# Tuning a minibinder against a bacterial thioesterase domain-containing protein

The surface this binder covers is a stretch of β-sheet, with its adjoining loops, on a bacterial thioesterase domain-containing protein. Nonpolar valine, leucine and phenylalanine side chains lie there among asparagines, glutamines and charged residues. The binder, a 79-residue miniprotein, meets them with strands and loops of its own.

Target sequence: MSPLDMLKKINAMAEFNNWCGIEVTVAEPGFVEIQMPWRPEVGQYSGFLHAGLIGTLIDTACGFAAGTVAGPNLLAANFSVNCLRPAVGQKFIARARVVKPGKAQVFTSCDLFAVDAEGEKLVANGQTLLTVVQAA

Starting binder sequence: GRGKTFIFTGIDPDATVLSQNVFYDVDDGEWYAQVNLLYPDDDDLRVRTYLAEADEDSDPDGDTITFTLKDLEVVSDRR

Here is the predicted structure of the unmutated complex.
Amino acid sequence: MSPLDMLKKINAMAEFNNWCGIEVTVAEPGFVEIQMPWRPEVGQYSGFLHAGLIGTLIDTACGFAAGTVAGPNLLAANFSVNCLRPAVGQKFIARARVVKPGKAQVFTSCDLFAVDAEGEKLVANGQTLLTVVQAA
Amino acid sequence: GRGKTFIFTGIDPDATVLSQNVFYDVDDGEWYAQVNLLYPDDDDLRVRTYLAEADEDSDPDGDTITFTLKDLEVVSDRR
């Protein structure tokens, strides 16, 4: 099974990801791309993507990227977000990569893009530290 | 209080520092910093992400950890 097919199945198991409309579009060792369509339910008062959903996209993409090199037994310990531009578009694309793999920890980075008729623009970036945990 | 001091040298003078996320990697016993630099690019924004390992003469257990941002490992560069 390809990493992409595996992550598509894992993503589909999460009701919150399904509610968001998150799709996995690229999966390679240490790199994952996901996307989410805009809809009013994910917006804040000004019609921008809610900062909570920005965090969701970054955290989800980073976790998937870490999973491609460290397996499924990961928990996010910390994530951070830099909001760079108003997140306005018809869909959002998060591109995450493993910055430093490890046996106990995986460090990741993610860029979030808003897409409209004019193309993609970077609207946020962030990072997630994931810890390798024992299967219960 | 008595925290560690993290010193960054060699920051590109044309960039604004967005974030410096310092971490200790238990897998190899070294300090790292993921650094995000924002560059003006005409009427747009450009972000570079770097991974910096603590300078070789920094004691990981010492009070001061130094990062030299010259010759950084480039993680990504995008607009």

All structures and binding effects described here are computed, not measured. Each design adds a mutation to the template, meaning the best design so far, and is compared with it. The starting binder is the first template.

## D25H

Binder D25, on strand 2, forms a salt bridge with target K100 and rests against target F107. With histidine in its place, the predicted effect is neutral, and the template is unchanged.

H25 touches both residues and hydrogen bonds to the backbone of target P101, while binder Y32 gains a hydrogen bond to K100. These additions may offset losing the salt bridge and a hydrogen bond from binder D27 to the backbone of target Q105.

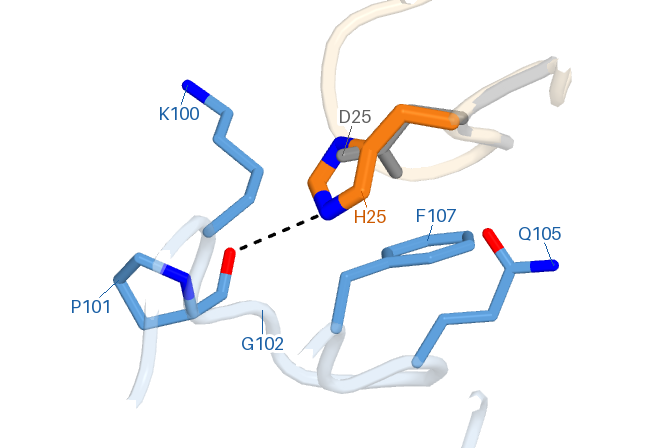
D25H, with the old side chain in gray, the new one in orange, and target K100, P101, G102, Q105 and F107 in blue. Dashes in these pictures mark polar contacts in a single prediction; the text counts only contacts that most of the models share.

## L18V

Also on strand 2, binder L18 leans against target L84. Shortening it to valine brings no predicted gain or loss, so leucine stays.

V18 touches target N82 as well as L84, and binder S76 picks up a hydrogen bond to target D111. A smaller nonpolar side chain seems able to do the same job.

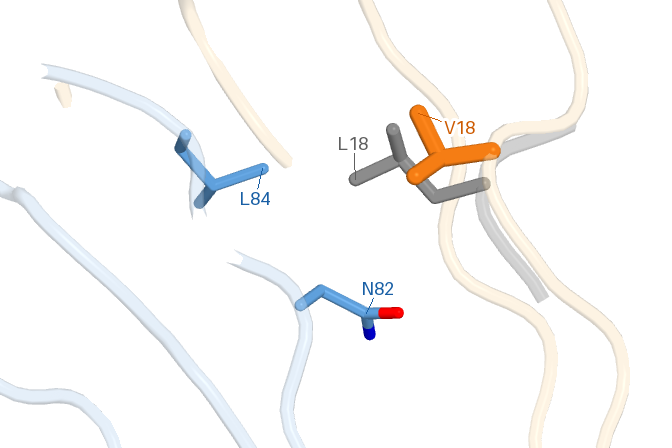
L18V beside target N82 and L84.

## L45A

Binder L45 sits in a loop and lies against target R85. The alanine design is about as likely to bind as the template, by the model, and is not carried forward.

A45 meets R85 through a backbone hydrogen bond. That interaction needs no large side chain, which may be why the leucine is dispensable.

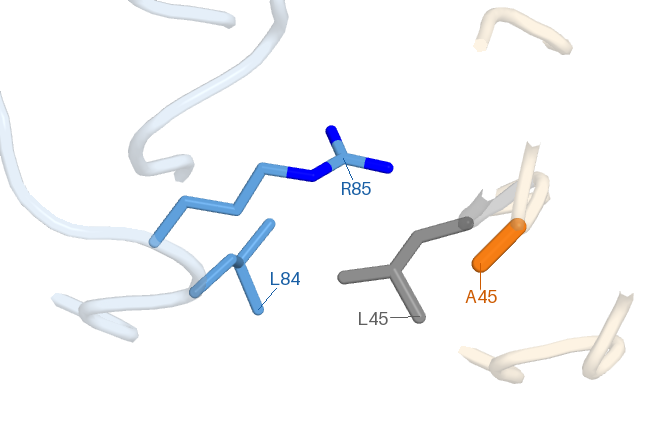
L45A near target L84 and R85.

## V47Q

On strand 4, binder V47 makes a nonpolar contact with target L122. Glutamine here gives a predicted loss, and the template keeps valine.

The model cannot place this binder on the target with confidence, so there are no reliable new contacts to read. One possibility is that a long, polar side chain fits poorly beside the target leucine.

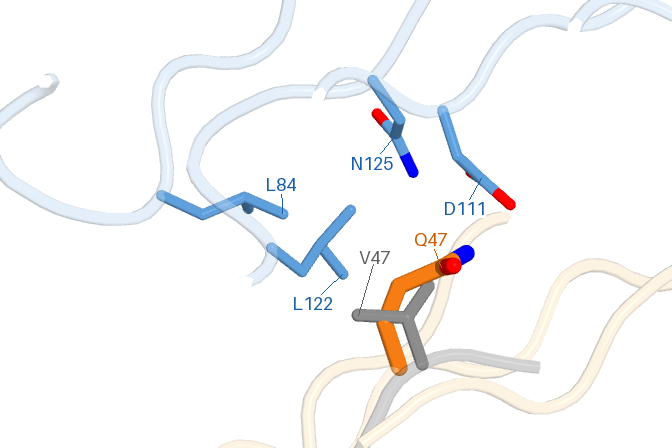
V47Q with target L84, D111, L122 and N125.

## Q34M

Binder Q34, on strand 3, lies against target Q127. Changing it to methionine makes the design more likely to bind, by the model, and Q34M enters the template.

M34 keeps the Q127 contact and also reaches target V99. Methionine is about as long as glutamine but nonpolar, so it probably covers the valine better than an amide can. Elsewhere, binder N36 gains a hydrogen bond to Q127, binder F23 meets target L129, and binder L18 shifts from target L84 to N82.

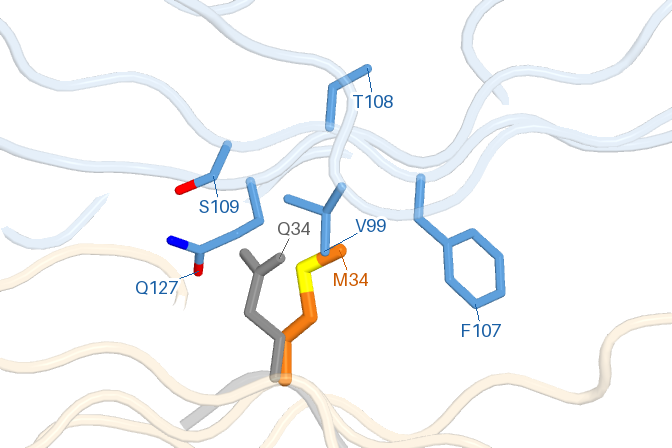
Q34M among target V99, F107, T108, S109 and Q127.

## D28Y

From a binder loop, D28 forms a salt bridge with target K100. The predicted effect of tyrosine is neutral, leaving the Q34M template in place.

Y28 lies along K100 and hydrogen bonds to the backbone of target P101, plausibly making up for the missing charge pair. Farther off, binder R78 is no longer close to the like-charged target R97.

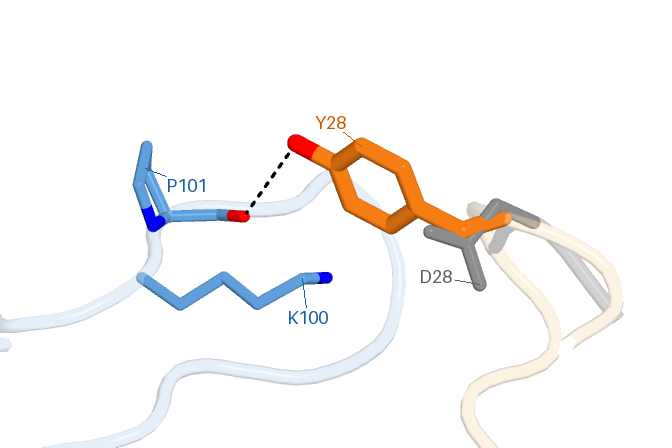
D28Y next to target K100 and P101.

## L51I

In the current template, binder L51 on strand 4 touches target V99, K100 and F107. Its isomer isoleucine produces a predicted loss and is set aside.

I51 reaches only V99. Binder F23 also loses target L129 and binder R78 sits less closely against target D111, although binder N21 gains a hydrogen bond to target Q127. Isoleucine branches nearer the backbone than leucine, so shape is the likely problem: equal size and similar hydrophobicity do not guarantee the same coverage.

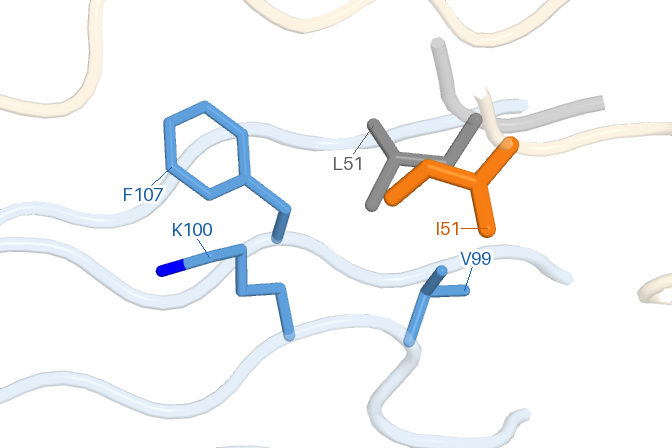
L51I with target V99, K100 and F107.

## D28S

This design puts serine in place of binder D28, the loop partner of target K100. By the model, it is less likely to bind, so aspartate remains.

S28 makes no lasting contact with the target. Binder L51 also loses K100, and binder F23 loses target L129. Since uncharged tyrosine is tolerated, what seems to matter here is engaging the lysine, whether by charge or by bulk. Serine offers neither.

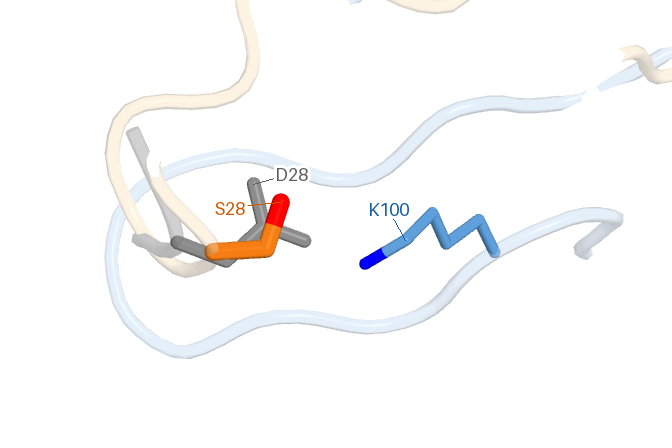
D28S and target K100.

## D25E

Binder D25 pairs with target K100 and touches target F107; glutamate has the same charge and an extra methylene. The predicted effect is negative, and the mutation is dropped.

E25 keeps the salt bridge but leaves F107. Binder D27 loses its hydrogen bond to the backbone of target Q105, and binder F23 and L51 lose target L129 and K100, respectively. Aspartate and histidine both touch F107 and fare alike, suggesting that fit against this ring counts for more than charge alone.

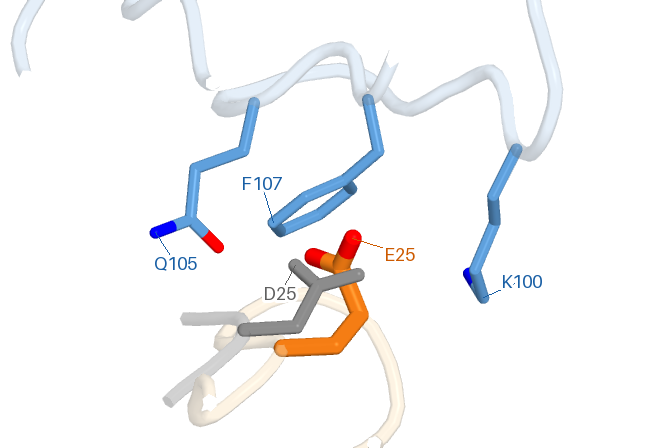
D25E near target K100, Q105 and F107.

## F23S

On strand 2, the ring of binder F23 spans target N78, F107 and L129. Cutting it back to serine leaves predicted binding about level, and the template retains phenylalanine.

S23 touches only F107. The contacts do not explain why losing so much side chain costs so little, though the result hints that reaching N78 and L129 is optional.

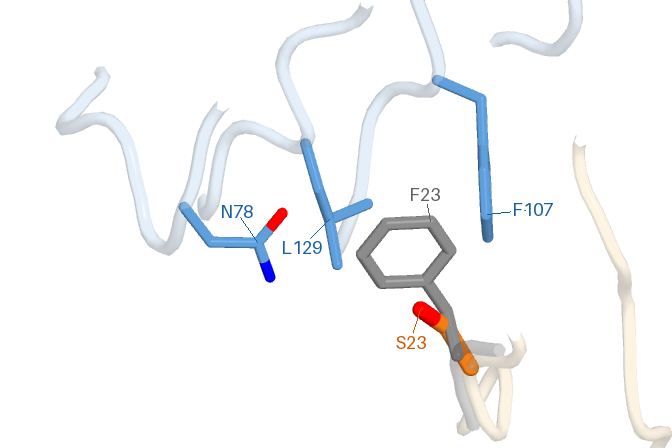
F23S with target N78, F107 and L129.

## R78A

Binder R78, on strand 6, forms a salt bridge with target D111 and touches target L122, while lying near the positive charge of target R97. Alanine yields a predicted gain, so the template now carries Q34M+R78A.

A78 nestles against target D111, F113 and L122. Binder N21 gains a hydrogen bond to target Q127, while binder F23 and L51 lose target L129 and K100, respectively. A snug fit, together with relief from charge repulsion, probably outweighs the salt bridge. A charged residue has to be judged against all of its neighbors.

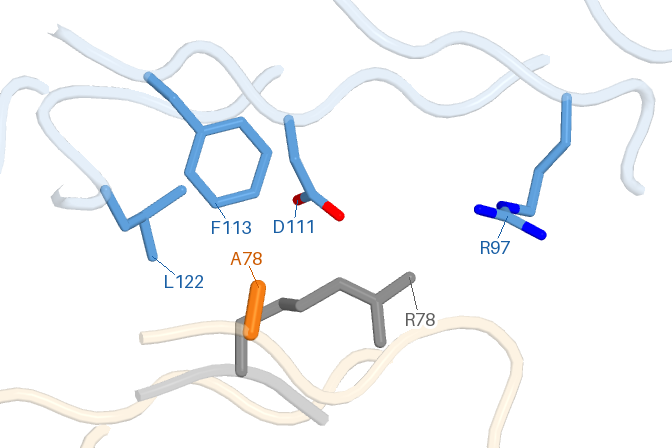
R78A among target R97, D111, F113 and L122.

## D27W

Binder loop residue D27 sits against target G102, K103 and A104, and hydrogen bonds to the backbone of target K103, A104 and Q105. With tryptophan here, the design is less likely to bind, by the model, and the template stands.

W27 touches only K103. Binder D25 loses target F107 and binder V26 no longer rests against Q105, and new contacts from binder F23, Y24 and Y32 apparently do not compensate. A small carboxylate can accept hydrogen bonds from a run of backbone NH groups, whereas an indole cannot, which likely explains the result.

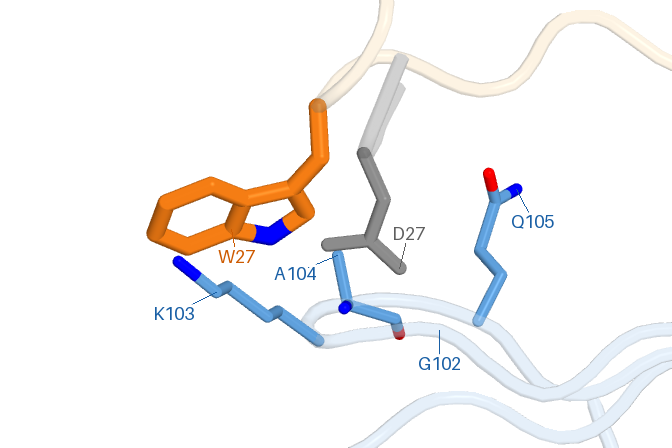
D27W beside target G102, K103, A104 and Q105.

## Y32V

On strand 3, binder Y32 rests against target K100. The predicted effect of valine is positive, and the template becomes Q34M+R78A+Y32V.

V32 contacts target F107 instead. Binder F23 gains target N78 and L129, and the backbone of binder Y24 hydrogen bonds to target Q105, while binder N21 loses hydrogen bonds to target S80 and Q127. Valine suits β-strands, and its smaller size may let the neighboring strand settle against the target.

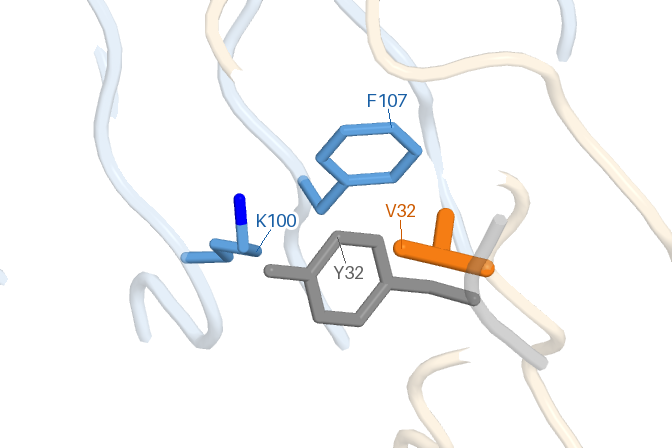
Y32V with target K100 and F107.

## L18S

Binder L18 now lies against target N82. Replacing it with serine brings a predicted loss, so leucine is kept.

S18 only grazes target N82 and L84, and binder L45 no longer rests against target R85. Given that valine is tolerated in the starting binder, this position appears to need some nonpolar bulk, though not the full length of leucine.

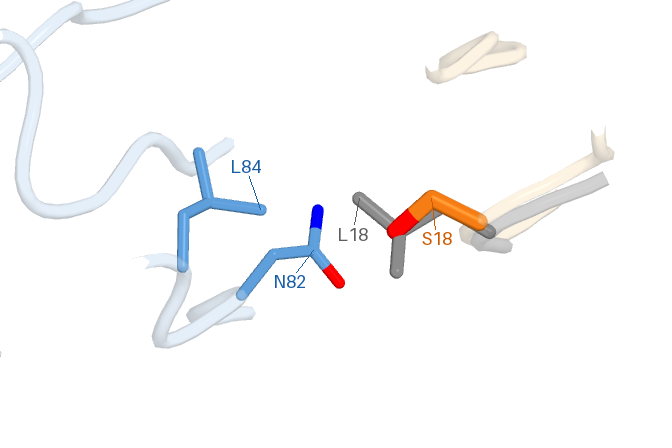
L18S near target N82 and L84.

## R79P

The binder's C-terminal residue, R79, shares a backbone-to-backbone hydrogen bond with target L122. Proline makes the design less likely to bind, by the model, and is not adopted.

P79 makes only glancing contact with target R85 and L122, and binder A78 loses target D111. Proline has no backbone NH and restricts the chain's geometry; either feature could break the hydrogen bond and displace the preceding residue.

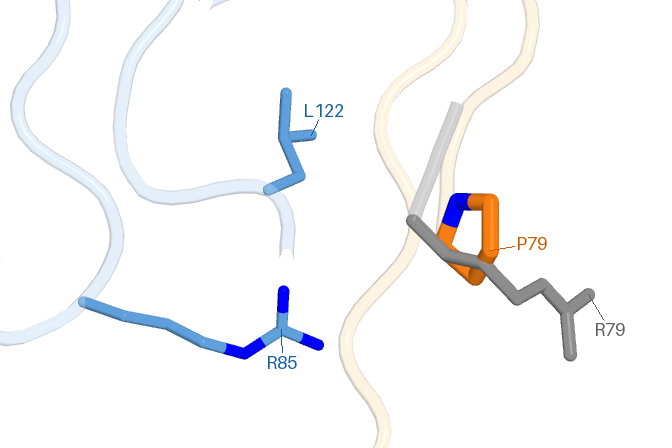
R79P with target R85 and L122.

## D27H

Histidine now replaces binder D27, which lies along target G102 to A104 and hydrogen bonds to the target backbone from K103 to Q105. The result is a predicted loss, and the template keeps aspartate.

Like tryptophan, H27 touches only K103, and binder V26 again stops resting against Q105. Both rings lose the same hydrogen bonds despite their different sizes, supporting the idea that this target loop prefers a compact carboxylate.

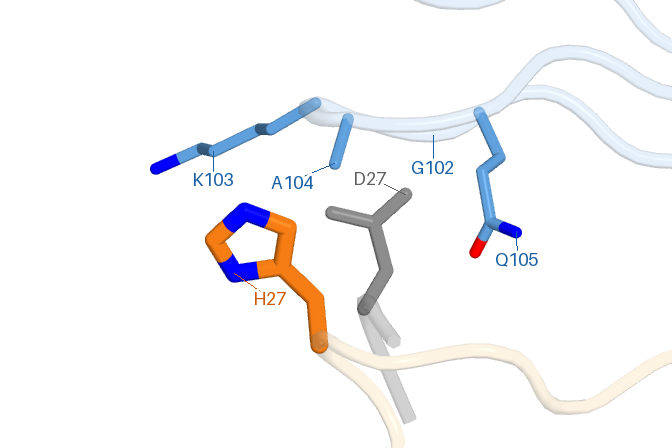
D27H beside target G102, K103, A104 and Q105.

## V47T

Binder V47 touches both target L84 and L122 in this template. Threonine, which swaps a methyl group for a hydroxyl, has a neutral predicted effect, and valine stays.

T47 keeps both leucine contacts, although hydrogen bonds from binder S19 to target N82 and from binder T49 to target N125 disappear. Set beside the glutamine design, this suggests that a short, branched shape matters more here than being strictly nonpolar.

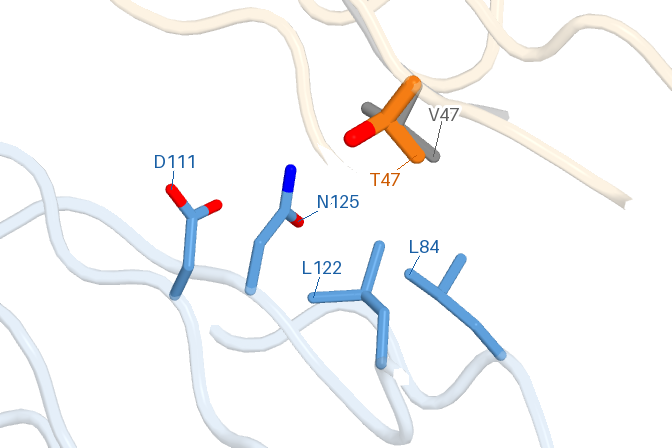
V47T with target L84, D111, L122 and N125.

## G3D

Binder G3 lies in a loop near the N-terminus and has no persistent contact with the target. With aspartate, the design is neither more nor less likely to bind, by the model, and the template is unchanged.

D3 does not engage the target either, which probably accounts for the lack of effect.

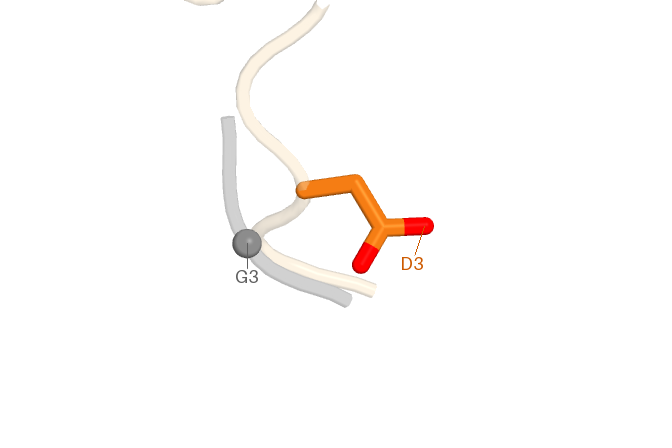
G3D, with no target residue close enough to be drawn.

## The final template and what the target favors

The best design is Y32V+Q34M+R78A. It shows a large predicted gain over the starting binder, and its interface is modelled with confidence.

Final binder sequence: GRGKTFIFTGIDPDATVLSQNVFYDVDDGEWVAMVNLLYPDDDDLRVRTYLAEADEDSDPDGDTITFTLKDLEVVSDAR

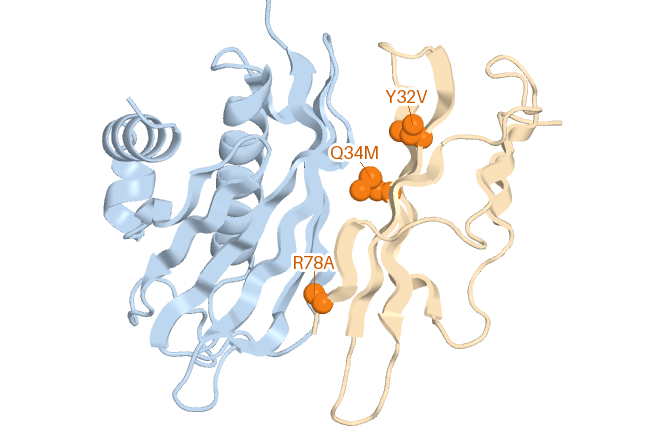
The whole final complex, with the target in pale blue, the binder in pale orange, and the side chains changed by Y32V+Q34M+R78A as orange spheres.

The predictions favor well-fitted nonpolar side chains over target V99 and F107: valine at binder position 32, methionine at 34, and leucine rather than isoleucine at 51. Around target L122, they favor a short, branched residue at binder position 47 over glutamine, and alanine at 78 over an arginine that approaches target R97. Beside target N82, binder position 18 does better with leucine or valine than with serine.

Among the polar contacts, the model prefers aspartate to either ring at binder position 27, where it holds the target backbone from K103 to Q105. Next to target K100, it accepts aspartate or histidine at binder position 25 and aspartate or tyrosine at 28, but disfavors glutamate at 25 and serine at 28. It also disfavors proline at binder position 79, whose backbone pairs with target L122.

Binder positions 3, 23 and 45 tolerate the mutations tried. Overall, the predictions favor a binder that covers the sheet's nonpolar patches, keeps its hydrogen bonds to the target backbone, and stays in touch with target K100.